# Side-chain replacements in a nanobody designed against a CENP-V/GFA domain-containing protein

The starting design was a 119-residue nanobody (VHH) directed at a CENP-V/GFA domain-containing protein from Alphaproteobacteria. All structures and outcomes described here were computed, and none was tested by experiment.

Target sequence: MADARCSCGALRLMLSEPAKLVVACHCLDCQRRTGAPFGVGAFYPVDAVAISGTSKEFTREAASGGKVHTYFCPSCGSSVYWKADNLPSFVGVAVGAMADPKFPAPARSVFEQSKHDWVQIEGAEHFQQSSAAKNSN

Starting nanobody: QVQLAETGGGLVQPGGARTLSCAASESWDSMVIVGWYRQAPGKPRELVAEIILGIFIIYGDSLKGRFTISRDNAANTVNLQMNNLAPEDTALYYCNALKSEGRRYRNYWGQGTQVTVSS

Predicted complex (target, then binder):
Amino acid sequence: MADARCSCGALRLMLSEPAKLVVACHCLDCQRRTGAPFGVGAFYPVDAVAISGTSKEFTREAASGGKVHTYFCPSCGSSVYWKADNLPSFVGVAVGAMADPKFPAPARSVFEQSKHDWVQIEGAEHFQQSSAAKNSN
Amino acid sequence: QVQLAETGGGLVQPGGARTLSCAASESWDSMVIVGWYRQAPGKPRELVAEIILGIFIIYGDSLKGRFTISRDNAANTVNLQMNNLAPEDTALYYCNALKSEGRRYRNYWGQGTQVTVSS
């Protein structure tokens, strides 16, 4: 069992199962949302996520179509989780909100057409180099 | 260890159709991403199609809607239906699966099946 929280701790998620997928996303919305050169999300079945505390929603159009509902702490501003209309059975959780340097590495690096040239998402030593990582989008 | 086996390759005329199948030694439900890649001589391997979490499908840009990926749970296969084949589709086609094993991911690849479209 893992947990994620905003910087001040007022918004918390308890995660009762391992993530089904961890993804690094280089799209510009993820860059703006995080204030970092890319975002890293872990995707959990909705029934594996227990949310406590106060959040505020910001909804945007996804580049792939549909809407993304992002949730952040109104006190400290941390963006912690999101729900996408195109993935209704899953909750996306910001890997940074785990604050765990042992958290599993991303399996996919997507939207690399917007990736900063100096960023490299190393596959774990178990991933083969794949044209999908270069050709995603 | 997951074993993947491709079938369905061969020689085909331009405009023809072909279905590739990938059988796995485990249920496809244990794979978070499954898909098909291809590699033509002298070119990098490229994504053809993949299914993410059993639901979300991504196709490679070069396919122009001619290919369809599907999962047959009864047969425990992942299939690639290829229509309107052209010489540029000639390649070695690989089945791929990404399995979540604890805190890590493992890629598994088949040996590949050749599809040759006569010019």

Residues are numbered sequentially along each chain, without an antibody numbering scheme. The nanobody sat against target strands carrying L21, V22, F90 and R108. Its I33, in CDR1, packed on L21 and R108. In CDR2, E50 formed a salt bridge with R108, and L53 lay against L21 and F90. In CDR3, L98 touched F127, while Y105 packed on L21 and A107 and hydrogen-bonded to the backbone of V22.

Each mutant was made from, and compared with, the best design so far. Replaced residues always belong to the nanobody, and their contact partners to the target.

## E50D/L53E/R106H

This mutant altered the salt-bridging E50, the hydrophobic L53 and R106, which had no steady contact. Predicted binding was weaker, and no reliable pose emerged. The shorter aspartate may have struggled to reach R108, and a charged glutamate would be poorly suited to L21 and F90, but the effects could not be separated.

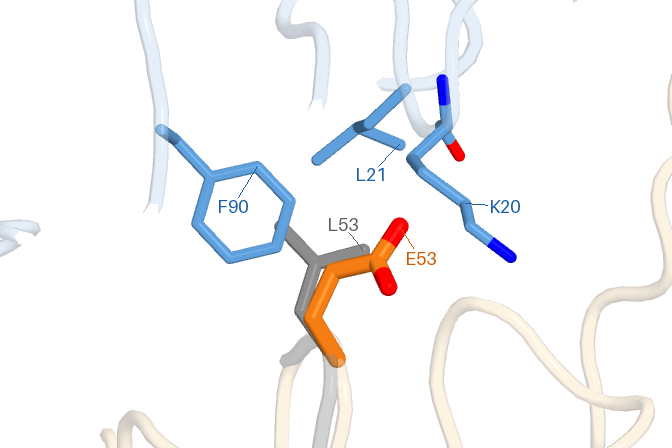
L53E laid onto the earlier pose, with the old side chain gray, the new one orange, and target K20, L21 and F90 blue. Throughout, dashed lines are the polar contacts of just the one model drawn; the text goes by what most predictions agree on, which may be fewer bonds.

## V32Y/E50D/N96Y/N107V

Alongside E50D came replacements at three marginal contacts: V32 grazed K20 and L21, N96 grazed R108, and N107 grazed H126 and F127. The modelled interaction got weaker, and the nanobody could not be placed with confidence. Crowding by the tyrosines and a disturbed salt bridge were both plausible causes.

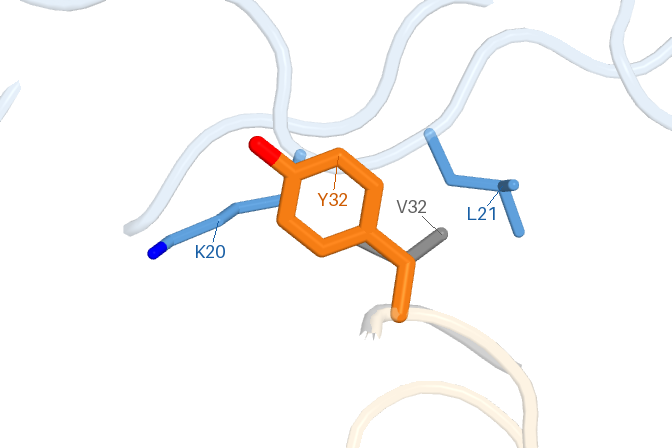
V32Y laid onto the earlier pose, beside target K20 and L21.

## V32A

V32, only lightly in contact with K20 and L21, was reduced to alanine. The result was a predicted gain, and the replacement was kept. The pose shifted and A32 packed on both residues, while nanobody D29 gained a backbone hydrogen bond to K20 and L47 met F127. The smaller side chain probably let CDR1 settle closer to the target.

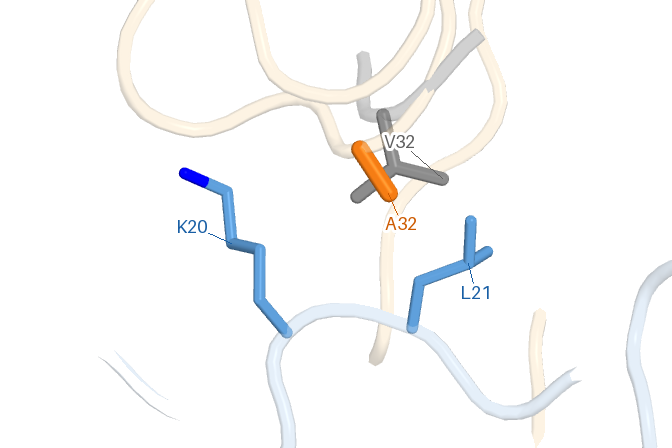
V32A beside target K20 and L21.

## I33S

Serine replaced I33, which packed on L21 and R108. This mutant was predicted to bind more weakly and had no dependable pose. Serine probably offered too little nonpolar surface to cover the leucine and the hydrocarbon stem of the arginine.

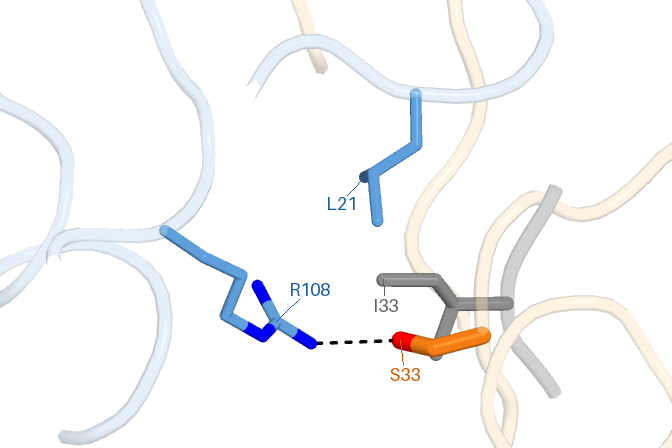
I33S with target L21 and R108.

## I33S/F56S/I58Y/N107L

I33S was combined with replacements of F56, which lay on N86 and L87, and of I58 and N107, which then lacked steady partners. Predicted binding was weaker, again without a convincing pose. Since I33S alone had done the same, little could be learned about the other three.

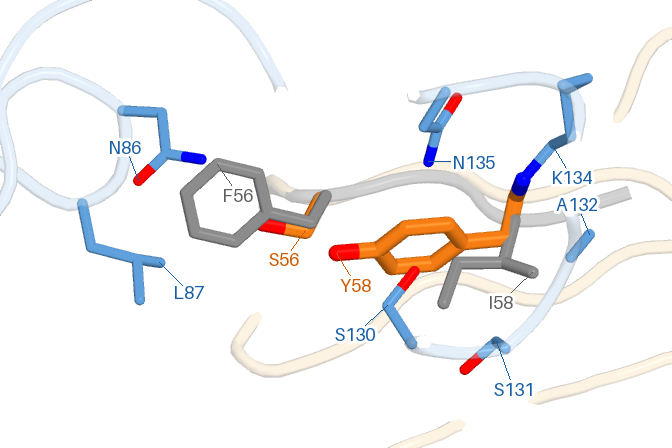
I58Y and F56S with target residues including N86, L87, S131 and A132.

## E50Y

Tyrosine took the place of E50, the salt-bridge partner of R108. A predicted loss followed, and the pose became uncertain. This single replacement suggested that a neutral aromatic ring was a poor substitute for the charge pair.

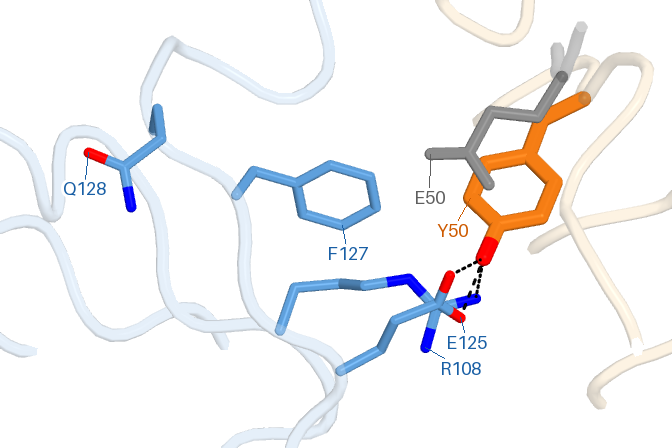
E50Y with target R108, E125, F127 and Q128.

## D29K/I33Y/L53Y/Y105L

Four contacting residues changed together. D29 had bonded to K20 through its backbone, I33 had touched L21 and R108, and Y105 had engaged L21, V22 and A107. L53 by now lay among K20, L21, F43, L87 and F90. The modelled interaction got much weaker, and no credible pose remained. Two new rings near L21 may have overfilled the interface, although no single replacement could be blamed.

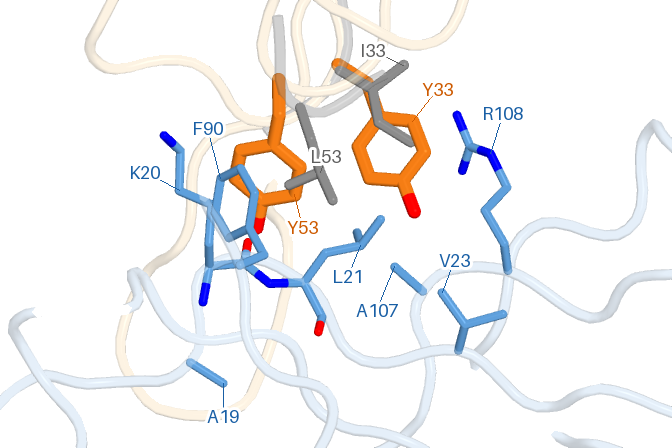
L53Y and I33Y laid onto the earlier pose, with target residues including L21, F90 and R108.

## L53Y

The replacement of L53, in its largely hydrophobic pocket, was next made alone. Predicted binding was much weaker, with no trustworthy placement. The pocket apparently suited a compact leucine better than a long ring ending in a hydroxyl, which could have accounted for the preceding loss as well.

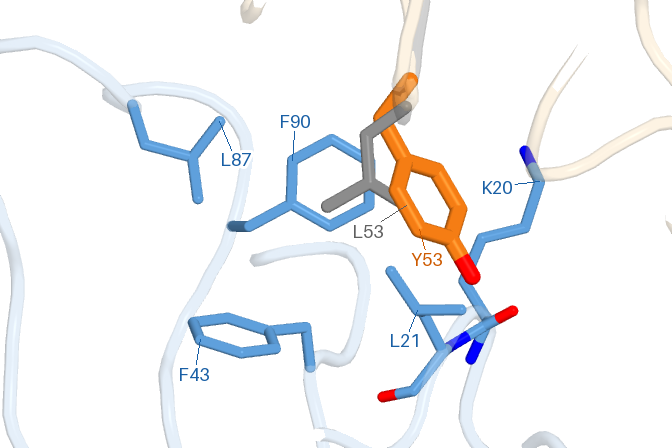
L53Y laid onto the earlier pose, among target K20, L21, F43, L87 and F90.

## I55V/F56L/Y105F

I55 had brushed N86 and L87, F56 had packed on them, and Y105 had contacted L21, A107 and the V22 backbone. The mutant was predicted to bind more tightly, and all three replacements were carried forward.

In a shifted pose, V55 just reached N86 and L56 retained both partners. F105 gave up the hydrogen bond but packed on K20, L21, V22 and A107. Nanobody L98 gained A107, whereas I33 lost R108 and L47 lost F127. Broader packing by the phenylalanine may have outweighed the missing bond, but its contribution was not isolated.

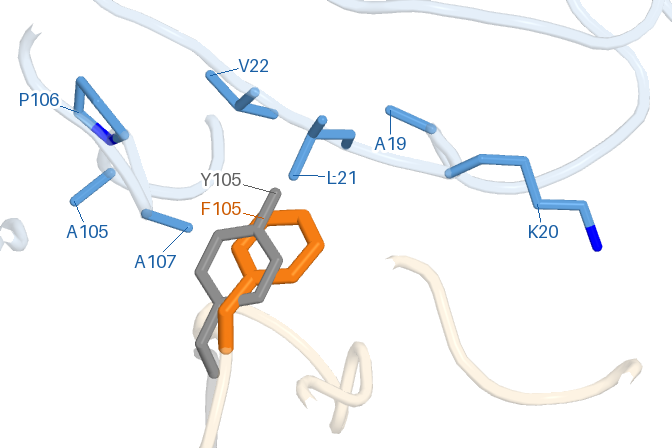
Y105F with target residues including K20, L21, V22 and A107.

## I58S

I58, which now rested on A132, became serine. The modelled interaction got stronger, and this mutant became the best design so far. S58 still packed on A132 and added a hydrogen bond to the S131 backbone, while nanobody I33 regained R108. A small hydroxyl-bearing side chain seemed well matched to the exposed backbone of this loop.

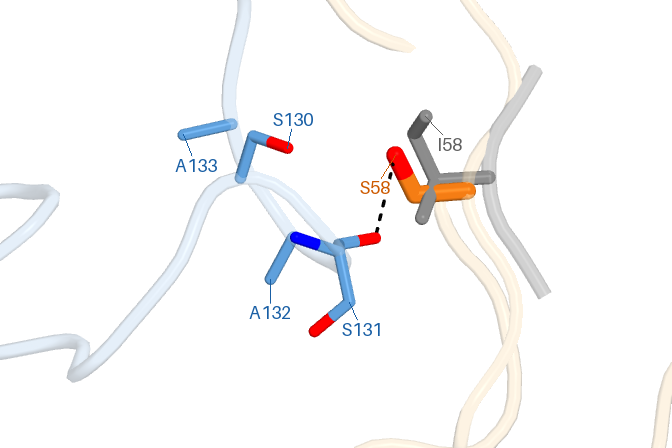
I58S beside target residues S130 to A133.

## S30D

Aspartate replaced S30, which made only glancing contact with K20. Predicted binding was essentially unchanged, and the replacement was not kept. D30 found no steady partner, so an acid placed near a lysine did not by itself yield a salt bridge.

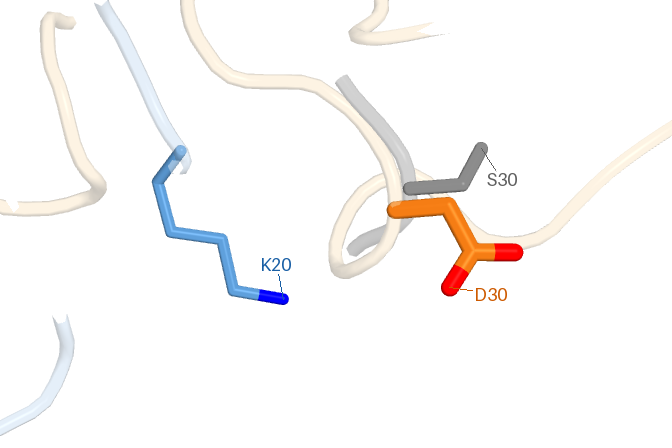
S30D near target K20.

## W28L/Y59N/S100L/N107Y

W28 and Y59 had no steady contacts, while S100 grazed A19 and N107 grazed E125. Together the replacements gave a predicted gain, and all four were retained.

L100 packed on P104, and Y107 hydrogen-bonded to R108 and E125. L28 and N59 stayed out of contact. Nanobody I33 lost L21, L98 lost A107, and Y37 lost a hydrogen bond to E125. The longer side chains at 100 and 107 were the likeliest contributors, although neither was tested alone.

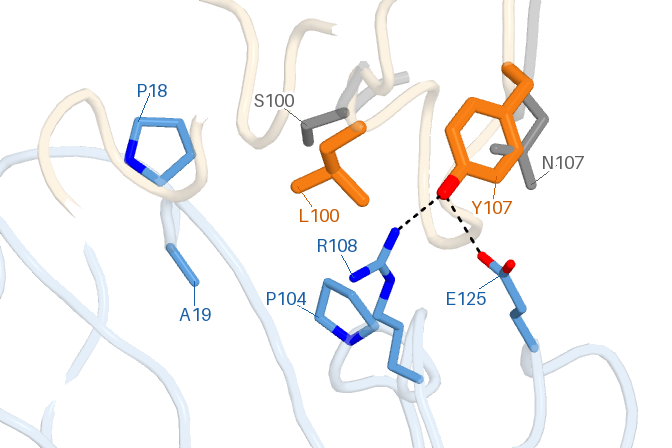
N107Y and S100L with target P18, A19, P104, R108 and E125.

## I57N

I57, which scarcely touched A132, was changed to asparagine. This brought a large predicted loss. The pose moved, leaving N57 loosely against target D29 and R60 to A63, and the nanobody's own D29 lost its bond to K20. The original contact did not explain so large an effect; the isoleucine may have supported the shape of CDR2.

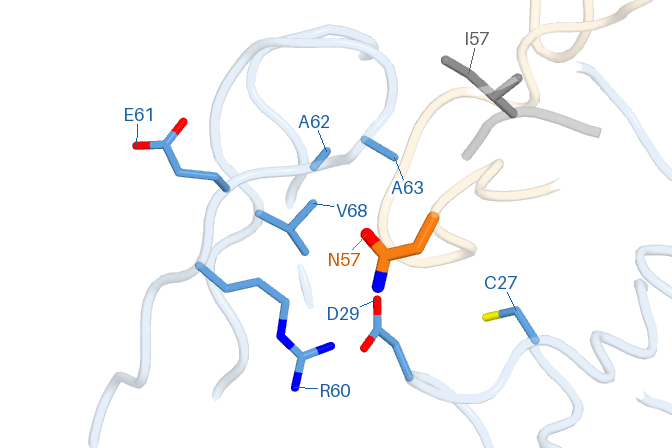
I57N with the old nanobody laid onto the new pose, near target residues including D29 and R60 to A63.

## D29K/L100Q/G102D

D29 had made its backbone bond to K20, L100 had packed on P104, and G102 had lightly touched that proline. The mutant was predicted to bind more weakly. K29 and D102 had no steady contacts, and Q100 only skimmed P18, A19 and P104. Nanobody R103 also lost a backbone-to-backbone hydrogen bond with A105. Poorer packing on the proline, a reshaped CDR3 or repulsion between the two lysines could each have contributed.

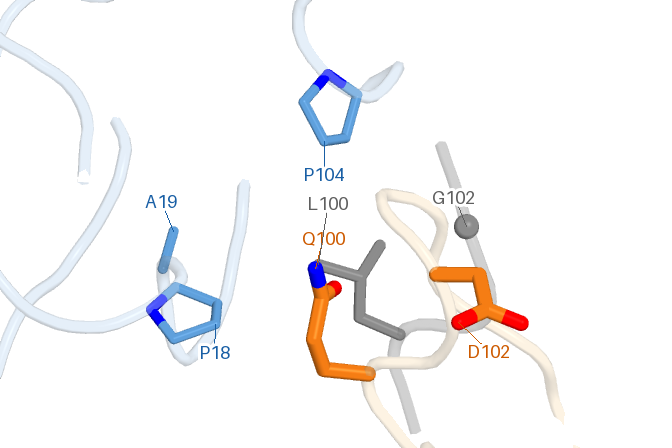
L100Q and G102D with target P18, A19 and P104.

## E50F/L56S/S58T/Y107Q

These replacements affected the E50 salt bridge, the packing of L56 on N86 and L87, the S58 bond to S131, and the Y107 bonds to R108 and E125. Predicted binding was weaker. F50 packed on R108 and S131, but the other three new residues had no steady partners. Nanobody I33 and I52 gained L21 as A32 lost it, and Y37 recovered its bond to E125. This rearrangement apparently did not compensate for the lost interactions.

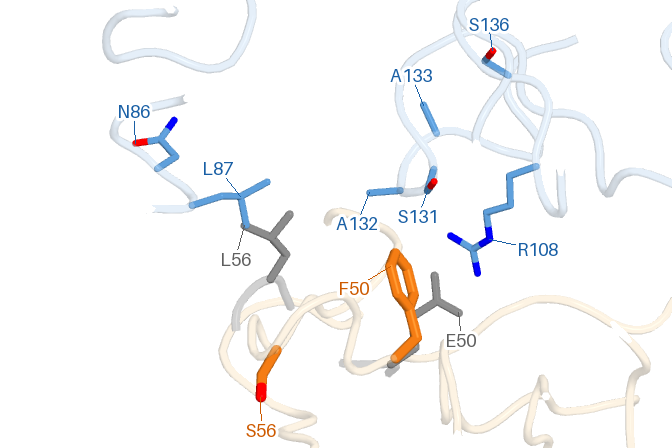
E50F and L56S with target residues including N86, L87, R108 and S131.

## S58N

S58, hydrogen-bonded to the S131 backbone, became asparagine. The modelled interaction got much weaker. N58 held no steady contact, and nanobody D29 lost its bond to K20. Threonine had also missed S131, suggesting that the size and geometry of serine mattered more than polarity alone.

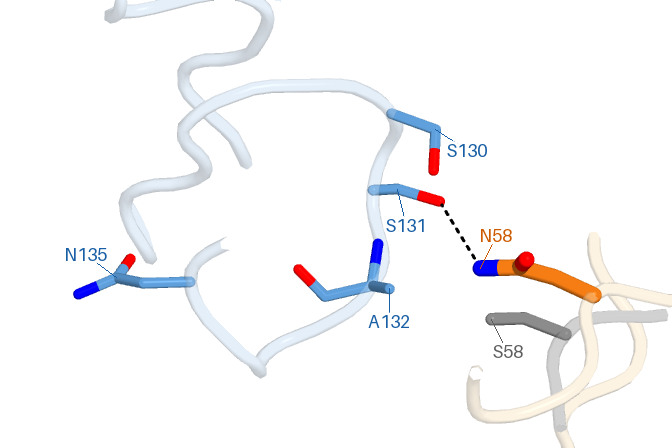
S58N with target S130, S131, A132 and N135.

## L53Y

Tyrosine was introduced again, now in the best design so far, where L53 still contacted K20, L21, F43, L87 and F90. The outcome was a large predicted loss. This time a pose was obtained, in which Y53 touched L21, F43 and F90 but missed K20 and L87. The larger ring presumably could not seat as the leucine had.

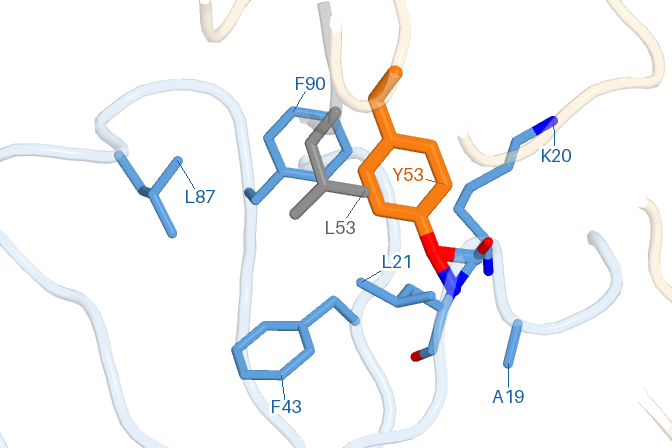
L53Y with target residues including K20, L21, F43, L87 and F90.

## F105R

Arginine replaced F105, which packed on K20, L21, V22 and A107. The mutant was predicted to bind far more weakly. The pose shifted, and R105 kept only A107 of those partners, bonding instead to the backbones of P106 and G123.

Nanobody L100 gained A19 and K20, and R103 formed a salt bridge with target D100. However, L53 lost K20, R103 lost its bond to A105, and Y107 lost E125. The new contacts seemed a poor exchange for an aromatic ring on a nonpolar patch.

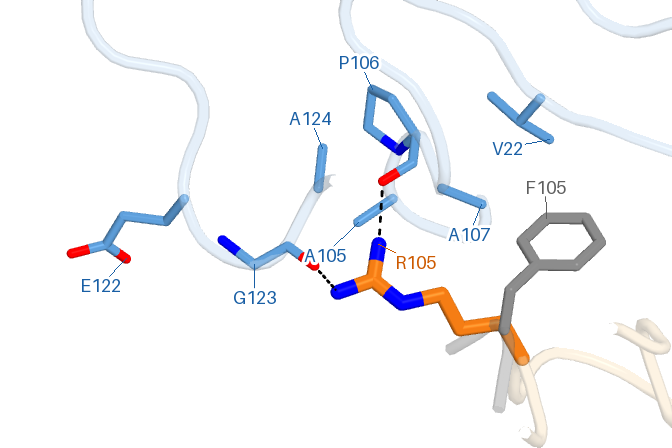
F105R with target residues including V22, P106, A107 and G123.

## The final design

The best design overall carried W28L/V32A/I55V/F56L/I58S/Y59N/S100L/Y105F/N107Y. It was predicted to bind far more tightly than the starting nanobody, and its interface was modelled with confidence.

Final nanobody: QVQLAETGGGLVQPGGARTLSCAASESLDSMAIVGWYRQAPGKPRELVAEIILGVLISNGDSLKGRFTISRDNAANTVNLQMNNLAPEDTALYYCNALKLEGRRFRYYWGQGTQVTVSS

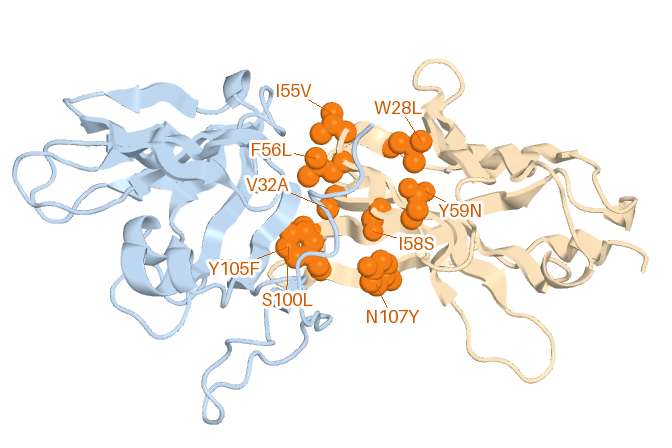
The final complex, with the target pale blue, the nanobody pale orange, and side chains differing from the start as orange spheres.

## What the target wants from a binder

The predictions favored close nonpolar packing around target L21. This came from leucine at nanobody position 53, reaching F43, L87 and F90, phenylalanine at 105, reaching V22 and A107, and a small alanine at 32. At target R108, they favored glutamate at 50 for the salt bridge and isoleucine at 33 for packing. A serine at 58 suited the S131 backbone.

With support only from combined replacements, they also favored leucine at 56 against N86 and L87, leucine at 100 against P104, and tyrosine at 107 bonding to R108 and E125. Nanobody D29 added a backbone bond to K20. R103 and R104 lay along the target loop from K102 to A105, with R103 hydrogen-bonding to its backbone despite the like charge of K102.

The predictions argued against tyrosine at 50 or 53, serine at 33, asparagine at 57 or 58, and arginine at 105. Across the interface, they tended to favor side chains sized to their sites over added bulk or charge.